The starting design is an antibody Fv modelled against a bacterial thioredoxin family protein, with its heavy-chain loops gathered around an exposed, tyrosine-rich loop of the target and its light chain reaching across to a neighbouring helix.

Target sequence: MKEVKLFMFDGCPHCRRAQELIDAILAEHPEYARVPLTVIDERLHPEVADQHDYYYVPTLFVGGEKLMEGAPSREAIEKVFARAVEA

Starting Fv: VH: QVQLQESGPGLVKPSETLSLTCTVSGGSIDWKRHARTWIRQSPGKGLEWIGHILGGTSPNYNPSLKSRLTISIDTSKTQFSLKLSSVTAADTAIYYCVRDNSNGEEHIWGQGTMVTVSS VL: DIQMTQSPSSLSASVGDRVTITCQASQDIGYDLNWYQQKPGKAPKLLIYDMESLHTGVPSRFSGSGSGTDFTFTISSLQPEDIATYFCQHDSIDSQAFGGGTKVEIK

In silico complex, binder last:
């Protein structure tokens, strides 16, 4: 299973929506709870963010693979956690 | 402190290729989390998006220009470029390059360069 | 293709007036809408990004609101230095679109 990284910044409305969806998905899917999830504020940790190739936030990576960038959807976030568990 | 400067010929003949370079200076070279965009402005059409590159992705182009258009990045020289082939008088405009990030911390336009297409 | 319809195309107001400019998207764009100010002979300058967020150094008299297809830009108390043309803009991964602009003058 692979780590999930969420890139965001505080005050980003799409990012808040993405975190709400993640919380809901993890509550409904106990099998995803053991996936390592790291939330990175790109303004506070530009040195981490600069190592990743993305433009919009929120962005979700599974390992080194970008799976969602920009406006979040439930379907896209479910795919992220399913991919992380499959590895 | 990051600055953008457009450079290239100000006069281009019809049917030739318009070629512009945007040089980025005054900051760290970081192409991964930025958009690089070309925009033009004319009295008849206002502001018109030409195309952009988001991070390291392939370019996205305005469909009306796509068949004549190439945008590219040269990260070793901190530059990105525009080539527009087969120009006509309709391509006469002020051309701007823009670099930004999506979180509002950086949003920088060049000064603009006037390009006239004329015999 | 997303089209941005901006109105009015021009307006004239007095110092201290509240000024309102609107922008309508041809389809739902959420809050992915920016506002720019352009003074003659200068490049456009970002004022507001993501519908309502002020860009660094922008005075608080500038604000944005709306969602979906209908967006509003407001200057709460017009100042002499606010004479300019204002543009809305939508941007996305694969495209960008600008409104036609609103020229603001002091009468």
């Amino acid at each position: 299973m692979k780590e999930v990284k969420l890139f965001m910044f505080d005050g980003c409305p799409h990012c808040r929506r993405a975190q709400e969806l993640i919380d809901a998905i993890l509550a409904e899917h106990p099998e995803y709870a053991r996936v390592p999830l790291t939330v990175i504020d790109e303004r506070l940790h530009p040195e981490v963010a600069d190592q990743h190739d993305y433009y919009y936030v929120p962005t979700l990576f599974v390992g080194g693979e970008k799976l969602m960038e920009g406006a979040p959807s439930r379907e896209a976030i479910e795919k992220v956690f399913a991919r992380a568990v499959e590895a | 402190q990051v600055q953008l400067q457009e450079s290239g010929p100000g006069l281009v003949k019809p049917s030739e290729t318009l070629s512009l370079t945007c040089t980025v200076s005054g900051g760290s070279i970081d192409w991964k989390r930025h958009a690089r965009t070309w925009i033009r402005q004319s009295p008849g059409k206002g502001l018109e998006w030409i195309g952009h590159i988001l991070g390291g992705t392939s370019p996205n182009y305005n469909p009306s220009l796509k068949s004549r258009l190439t945008i590219s990045i040269d990260t070793s020289k901190t530059q990105f470029s525009l080539k527009l082939s087969s120009v006509t008088a309709a391509d006469t405009a002020i051309y701007y390059c823009v670099r930004d990030n999506s979180n509002g911390e950086e949003h920088i336009w060049g000064q603009g360069t006037m390009v006239t297409v004329s015999s | 293709d997303i089209q941005m319809t901006q109105s009015p195309s021009s307006l004239s107001a007095s110092v201290g007036d509240r000024v309102t400019i609107t922008c309508q998207a041809s389809q739902d764009i959420g809050y992915d809408l920016n506002w720019y100010q352009q003074k003659p002979g200068k490049a456009p300058k970002l004022l507001i990004y993501d519908m309502e967020s002020l860009h660094t150094g922008v005075p608080s008299r500038f604000s944005g609101s709306g969602s979906g297809t209908d967006f509003t830009f407001t200057i709460s108390s017009l100042q002499p230095e606010d004479i300019a043309t204002y543009f809305c803009q939508h941007d996305s991964i694969d495209s960008q679109a600008f409104g036609g602009g609103t020229k603001v003058e002091i009468k």

The structures and outcomes here all come from computational prediction, and no binding was measured. Binder residues carry H: or L: for heavy or light chain, numbered sequentially along each chain; residues without a prefix are the target's.

Y55 lies against H:A35, H:L54 and H:S102 and hydrogen-bonds to H:D100, while Y56 sits between H:L54 and CDR-L3. Nearby, H:R33 forms salt bridges with E42 and D50, and H:E105 pairs with R43. CDR-L1 meets the helix bearing P13 and H14.

The first mutant combines H:H34I in CDR-H1 with H:N103R in CDR-H3. The histidine only grazes Y55; the asparagine lies against F9 and E42, hydrogen-bonding to E42 and the R43 backbone. The modelled interface improves, and this becomes the baseline. H:R103 trades those contacts for a salt bridge with D50, H:K32 gains contact with Q51, and H:I34 stays marginal. A second cation plausibly suits this acidic patch, though either substitution could be responsible.

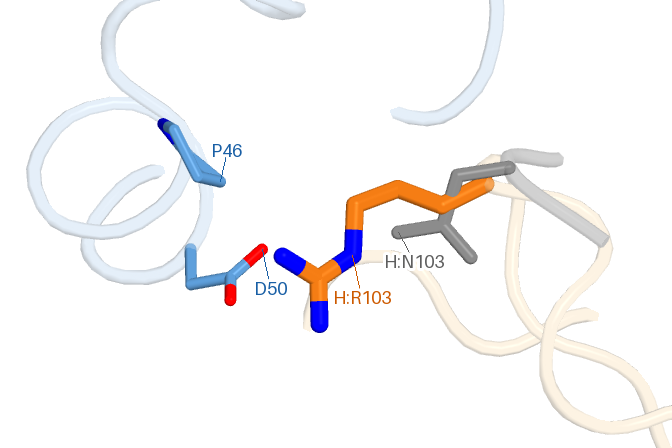
H:N103R near P46 and D50, with the old binder laid onto the new pose; old side chains are gray, new ones orange and target residues blue. Only one of the repeated predictions is pictured each time, with dashes for its possible hydrogen bonds; a bond that most other predictions lack is treated as absent in the text.

H:A35N and H:L54M change two residues that rest on Y55, the CDR-H2 leucine also touching Y56. This pair is predicted to bind far worse. Both replacements keep the same partners, so the contacts offer no explanation, though a larger, polar residue at H:35 may fit poorly against the ring.

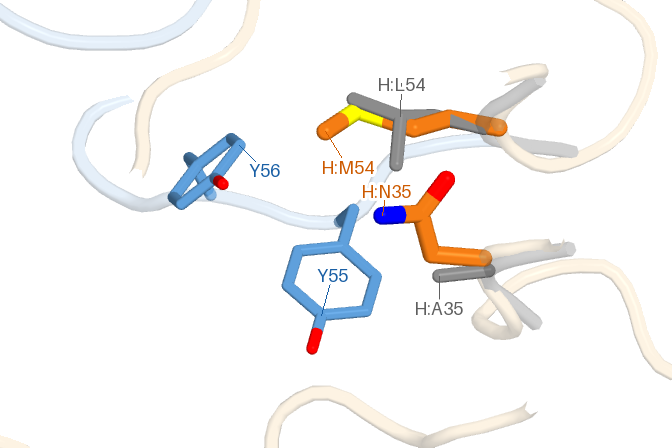
H:L54M and H:A35N beside Y55 and Y56.

Next come H:R33K, H:S58I and H:E105D. The arginine bridges E42 and D50 and leans on A49 and Y54; in this baseline, the other two have no stable target contact. The modelled interface deteriorates sharply. H:K33 loses both salt bridges, hydrogen-bonding instead to the backbone of A49 and H52. H:K32 leaves H52 and D53, although H:N101 gains a bond to the Y55 backbone. The lost bridges are the obvious suspect among three changes.

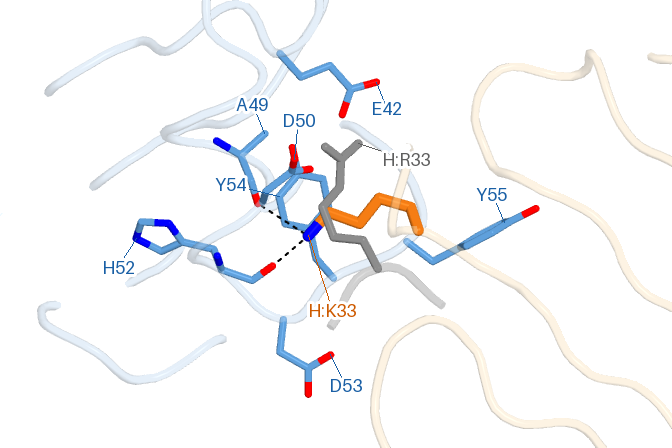
H:R33K with E42, A49, D50 and the stretch from H52 to Y55.

H:R33K is then paired with L:Y31I, replacing both the bridging arginine and a CDR-L1 tyrosine that rests on P13. Predicted binding is worse. The lysine again takes backbone partners in place of the carboxylates, and L:I31 scarcely reaches P13. Both sites give up contact, so their shares are uncertain.

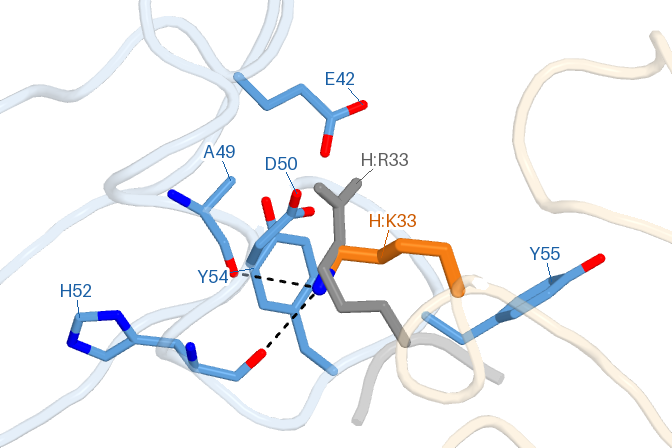
H:R33K among E42, A49, D50, H52, Y54 and Y55.

H:A35E, H:L54K and H:R103H alter the two nonpolar residues against the tyrosines and the arginine paired with D50. The mutant is predicted to bind much worse, and the model cannot place it reliably. Putting charges against aromatic rings could be costly, as could exchanging arginine for a shorter, mostly neutral histidine.

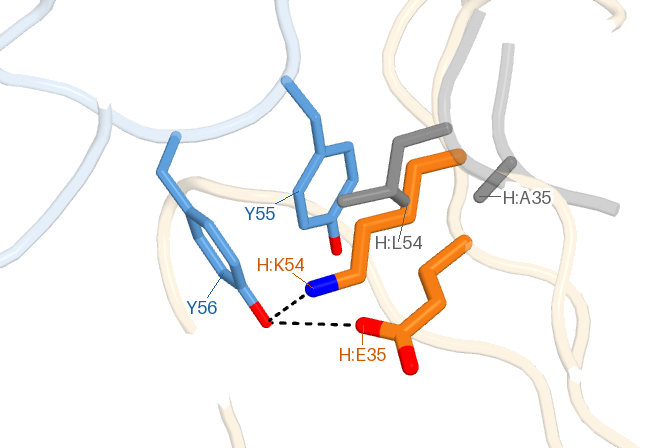
H:L54K and H:A35E with Y55 and Y56.

Now H:R33K is made alone, at the residue spanning E42 and D50. The modelled interface deteriorates greatly. Lysine bonds to the backbone of A49, H52 and Y54 but forms neither salt bridge, and H:K32 slips off H52. Charge alone is apparently insufficient: arginine's longer reach and broad guanidinium group probably let it engage both acids. The milder loss alongside L:Y31I hints that the isoleucine compensated somewhat.

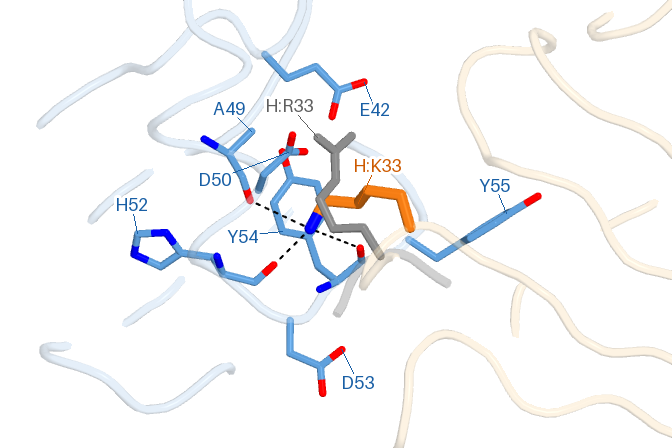
H:R33K alone, shown with E42, A49, D50 and H52 through Y55.

H:G55S adds a side chain to a CDR-H2 glycine that just brushes D53. It is predicted to bind worse. Serine makes no better contact, and neighbouring H:G56 loses its backbone hydrogen bond to D53. The loop may need a conformation that glycine adopts more easily.

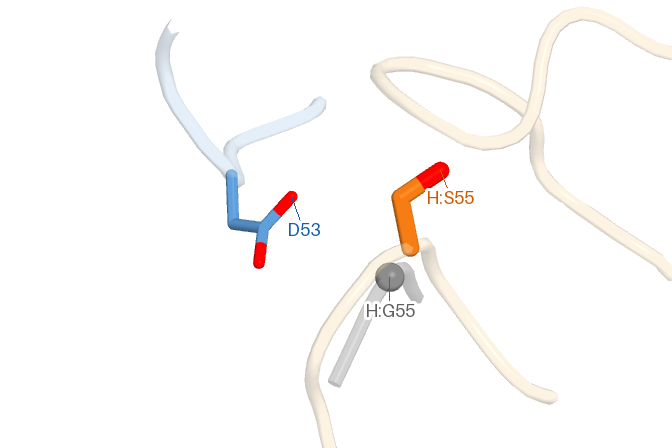
H:G55S next to D53.

Three consecutive CDR-H1 residues change in H:K32Q, H:R33Y and H:I34T. The lysine bonds to the Q51 backbone and lies along Q51, H52 and D53, the arginine holds its two acids, and the isoleucine grazes Y55. Predicted binding is far worse, with no dependable docking arrangement. Removing two positive charges from a loop facing acidic residues is a likely cause.

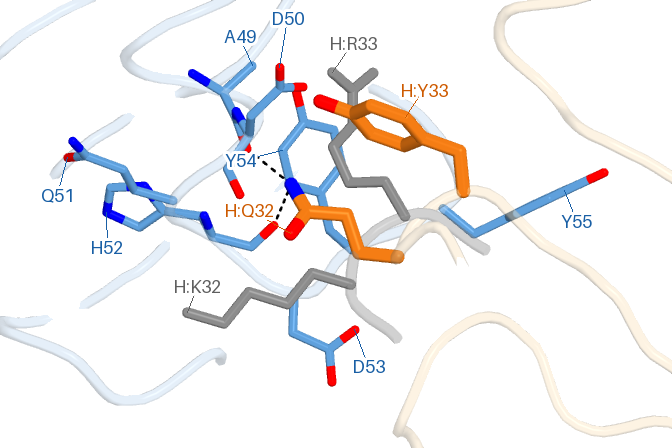
H:R33Y and H:K32Q with the target segment from A49 to Y55.

H:T57H replaces a CDR-H2 threonine in glancing contact with D53 and K66, while L:S92R replaces a CDR-L3 serine whose backbone bonds to Y56. Here the modelled interface deteriorates. H:H57 gains a hydrogen bond to K66, H:R33 gains one to Y54, and L:R92 keeps the backbone bond, while H:K32 loses H52. Extra hydrogen bonds evidently need not help, and the contacts leave the cause unclear.

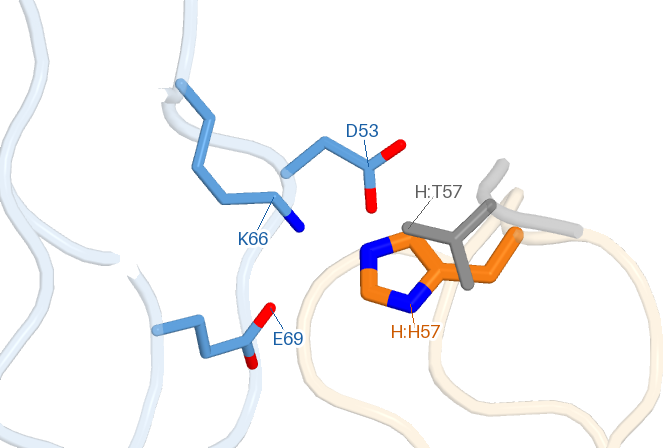
H:T57H near D53, K66 and E69.

H:A35E returns with L:D32R and L:D91F. The alanine sits against Y55, and the two aspartates now only skim H14 and Y56, respectively. The result is predicted to bind much worse, and its position on the target is too uncertain to read contacts from. All three replacements are bulkier, so crowding is plausible; this is also the third large loss involving a bigger, polar H:35.

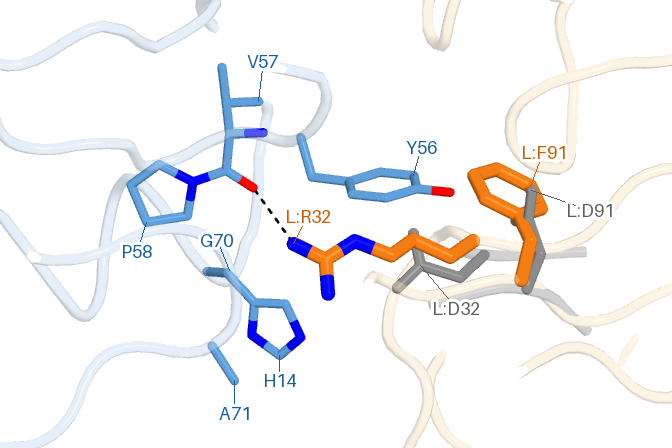
L:D32R and L:D91F with H14, Y56, V57, P58, G70 and A71.

H:I34M and H:S102M put methionines at two positions near Y55, which the isoleucine grazes and the CDR-H3 serine contacts directly. The modelled interface deteriorates markedly. Each methionine keeps its predecessor's contact, but H:K32 lets go of Q51 and H52. The longer side chains may nudge CDR-H1 out of position.

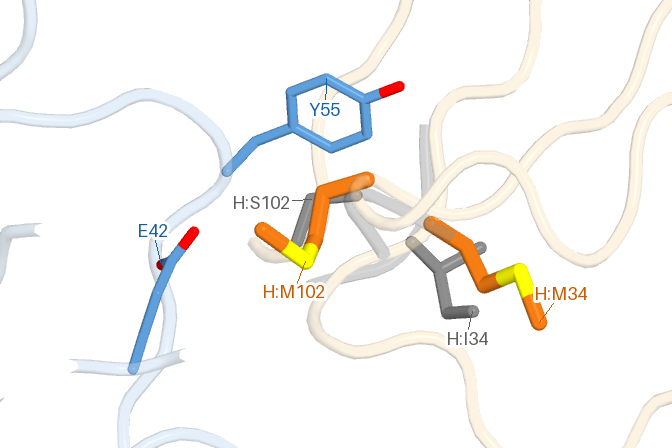
H:S102M and H:I34M with E42 and Y55.

H:L54I swaps the leucine lying against Y55 and Y56 for its isomer. This mutant is predicted to bind worse. Isoleucine still touches both rings, although H:K32 loses Q51. Since size and hydrophobicity hardly change, shape probably matters: branching closer to the backbone may fit the tyrosines less well.

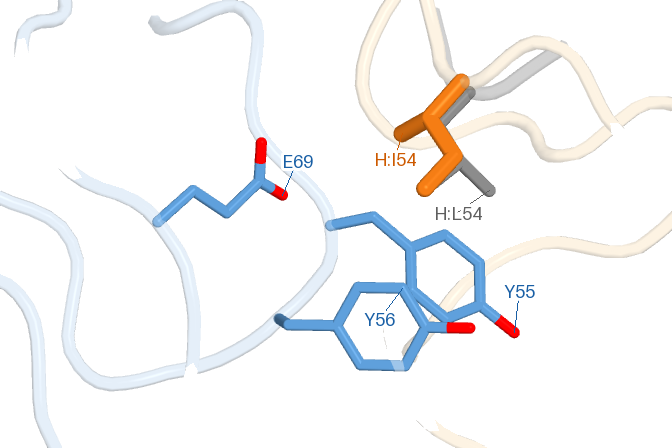
H:L54I beside Y55, Y56 and E69.

H:K32T, H:R33M and L:D32T replace the lysine along Q51 to D53, the bridging arginine and the aspartate skimming H14. Predicted binding becomes far worse. H:T32 bonds to the D50 backbone, H:M33 lies on Y54 with a bond between their backbones, L:T32 meets Y56, and L:Y31 picks up V57. These new contacts apparently cannot make up for the missing salt bridges to E42 and D50.

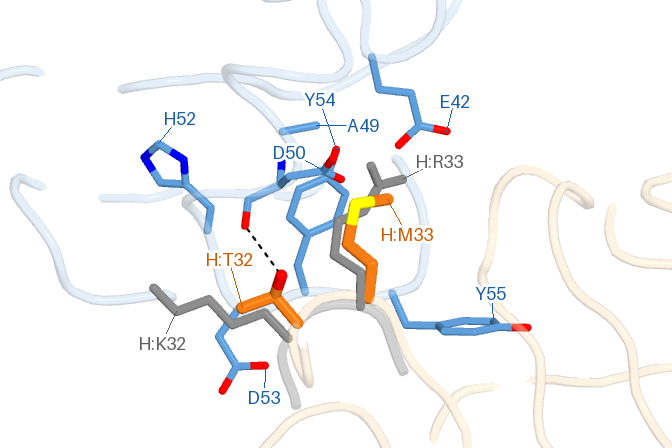
H:R33M and H:K32T with E42, A49, D50 and H52 through Y55.

H:G56F and H:S102R enlarge the CDR-H2 glycine whose backbone bonds to D53 and the serine against Y55. The modelled interface deteriorates. H:F56 retains the backbone bond, and H:R102 stays against Y55 and adds a bond to its backbone. No lost contact accounts for the result, though both mutants enlarging H:102 have fared worse, suggesting limited room there.

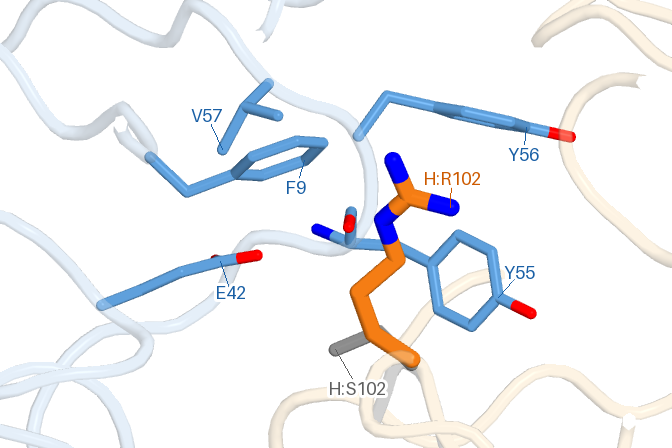
H:S102R with F9, E42, Y55, Y56 and V57.

H:R33M alone replaces the arginine between E42 and D50 with a long, neutral side chain. It is predicted to bind far worse, and no trustworthy pose emerges. Methionine cannot form salt bridges, and together with the lysine result this argues that the site needs both arginine's charge and its geometry.

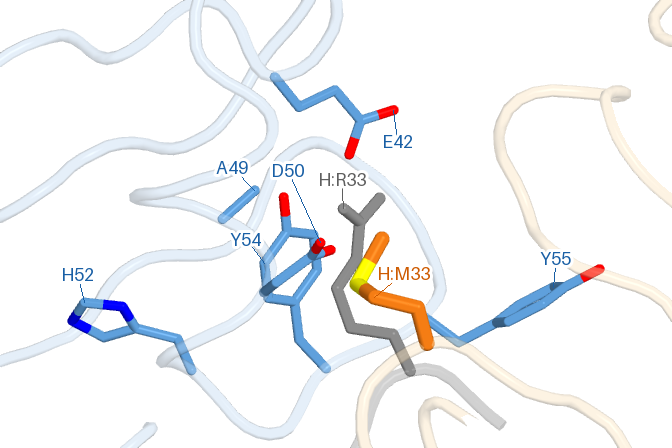
H:R33M with E42, A49, D50, H52, Y54 and Y55.

H:G56K, H:D100S and L:Y31I change the glycine bonded to D53, the CDR-H3 aspartate bonded to Y55 and the tyrosine on P13. The combination is predicted to bind better, and all three enter the baseline. H:S100 preserves the Y55 hydrogen bond, L:I31 rests on P13, and H:N101 gains a backbone bond to Y55, while H:K56 only brushes D53. Adding a positive charge and removing a negative one may suit this acidic surface, but no substitution can be credited separately.

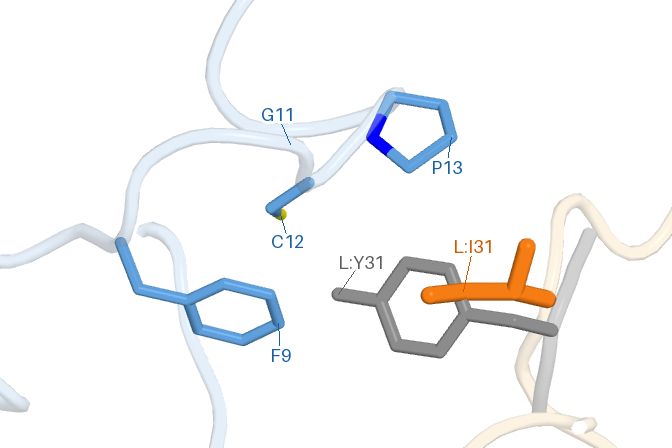
L:Y31I beside F9, G11, C12 and P13.

H:E105D shortens a CDR-H3 glutamate that has no persistent contact with the target. The modelled interface improves, and the substitution is kept. Aspartate makes no steady contact either, so any benefit is presumably indirect, perhaps through the shape of the loop. Its earlier appearance with H:R33K is a reminder that a helpful change can hide in a poor combination.

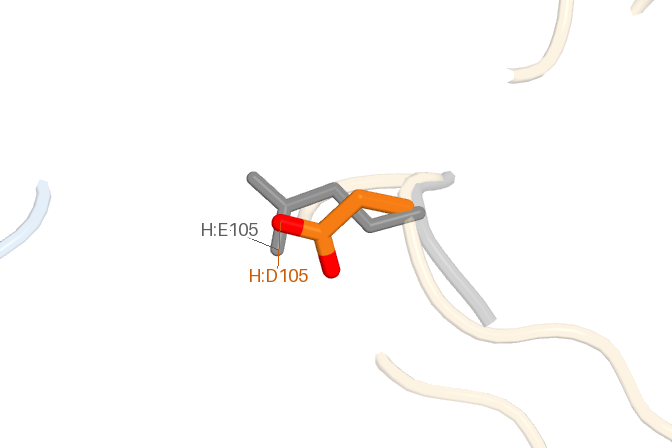
H:E105D, with no target residue close enough to be drawn.

This is the best design overall. It carries H:H34I, H:G56K, H:D100S, H:N103R, H:E105D and L:Y31I, has a confidently modelled interface, and is predicted to bind far better than the start.

Final Fv: VH: QVQLQESGPGLVKPSETLSLTCTVSGGSIDWKRIARTWIRQSPGKGLEWIGHILGKTSPNYNPSLKSRLTISIDTSKTQFSLKLSSVTAADTAIYYCVRSNSRGDEHIWGQGTMVTVSS VL: DIQMTQSPSSLSASVGDRVTITCQASQDIGIDLNWYQQKPGKAPKLLIYDMESLHTGVPSRFSGSGSGTDFTFTISSLQPEDIATYFCQHDSIDSQAFGGGTKVEIK

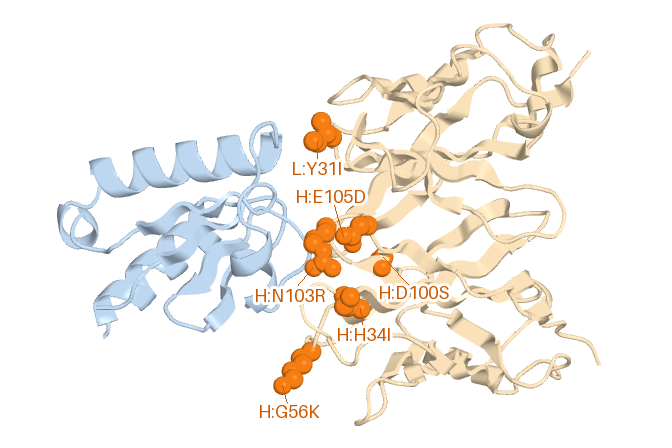
The whole final complex, with the target pale blue, the binder pale orange and side chains that differ from the start as orange spheres.

Against this target, the predictions most clearly favor arginine at H:33, bridging E42 and D50; even lysine is a poor substitute. The best design surrounds it with more positive charge: H:R103 pairs with D50, and H:K32 runs along Q51 to D53. Glycine is preferred to serine at H:55, beside the backbone bond from H:56 to D53, which is present again with lysine in the final model.

Y55 and Y56 appear to want a close fit, with leucine at H:54 and, on evidence from combined substitutions, small residues at H:35 and H:102. H:S100 and H:N101 hydrogen-bond to Y55, and L:D91, L:S92 and L:Q96 to Y56. At the edge, nonpolar L:I31 covers F9 and P13, L:D32 bonds to H14, and L:D50 pairs with R43, while aspartate is favored over glutamate at H:105. The models argue against stripping positive charge from CDR-H1, crowding the tyrosines with bulky or charged side chains, and trading the salt bridges for scattered hydrogen bonds.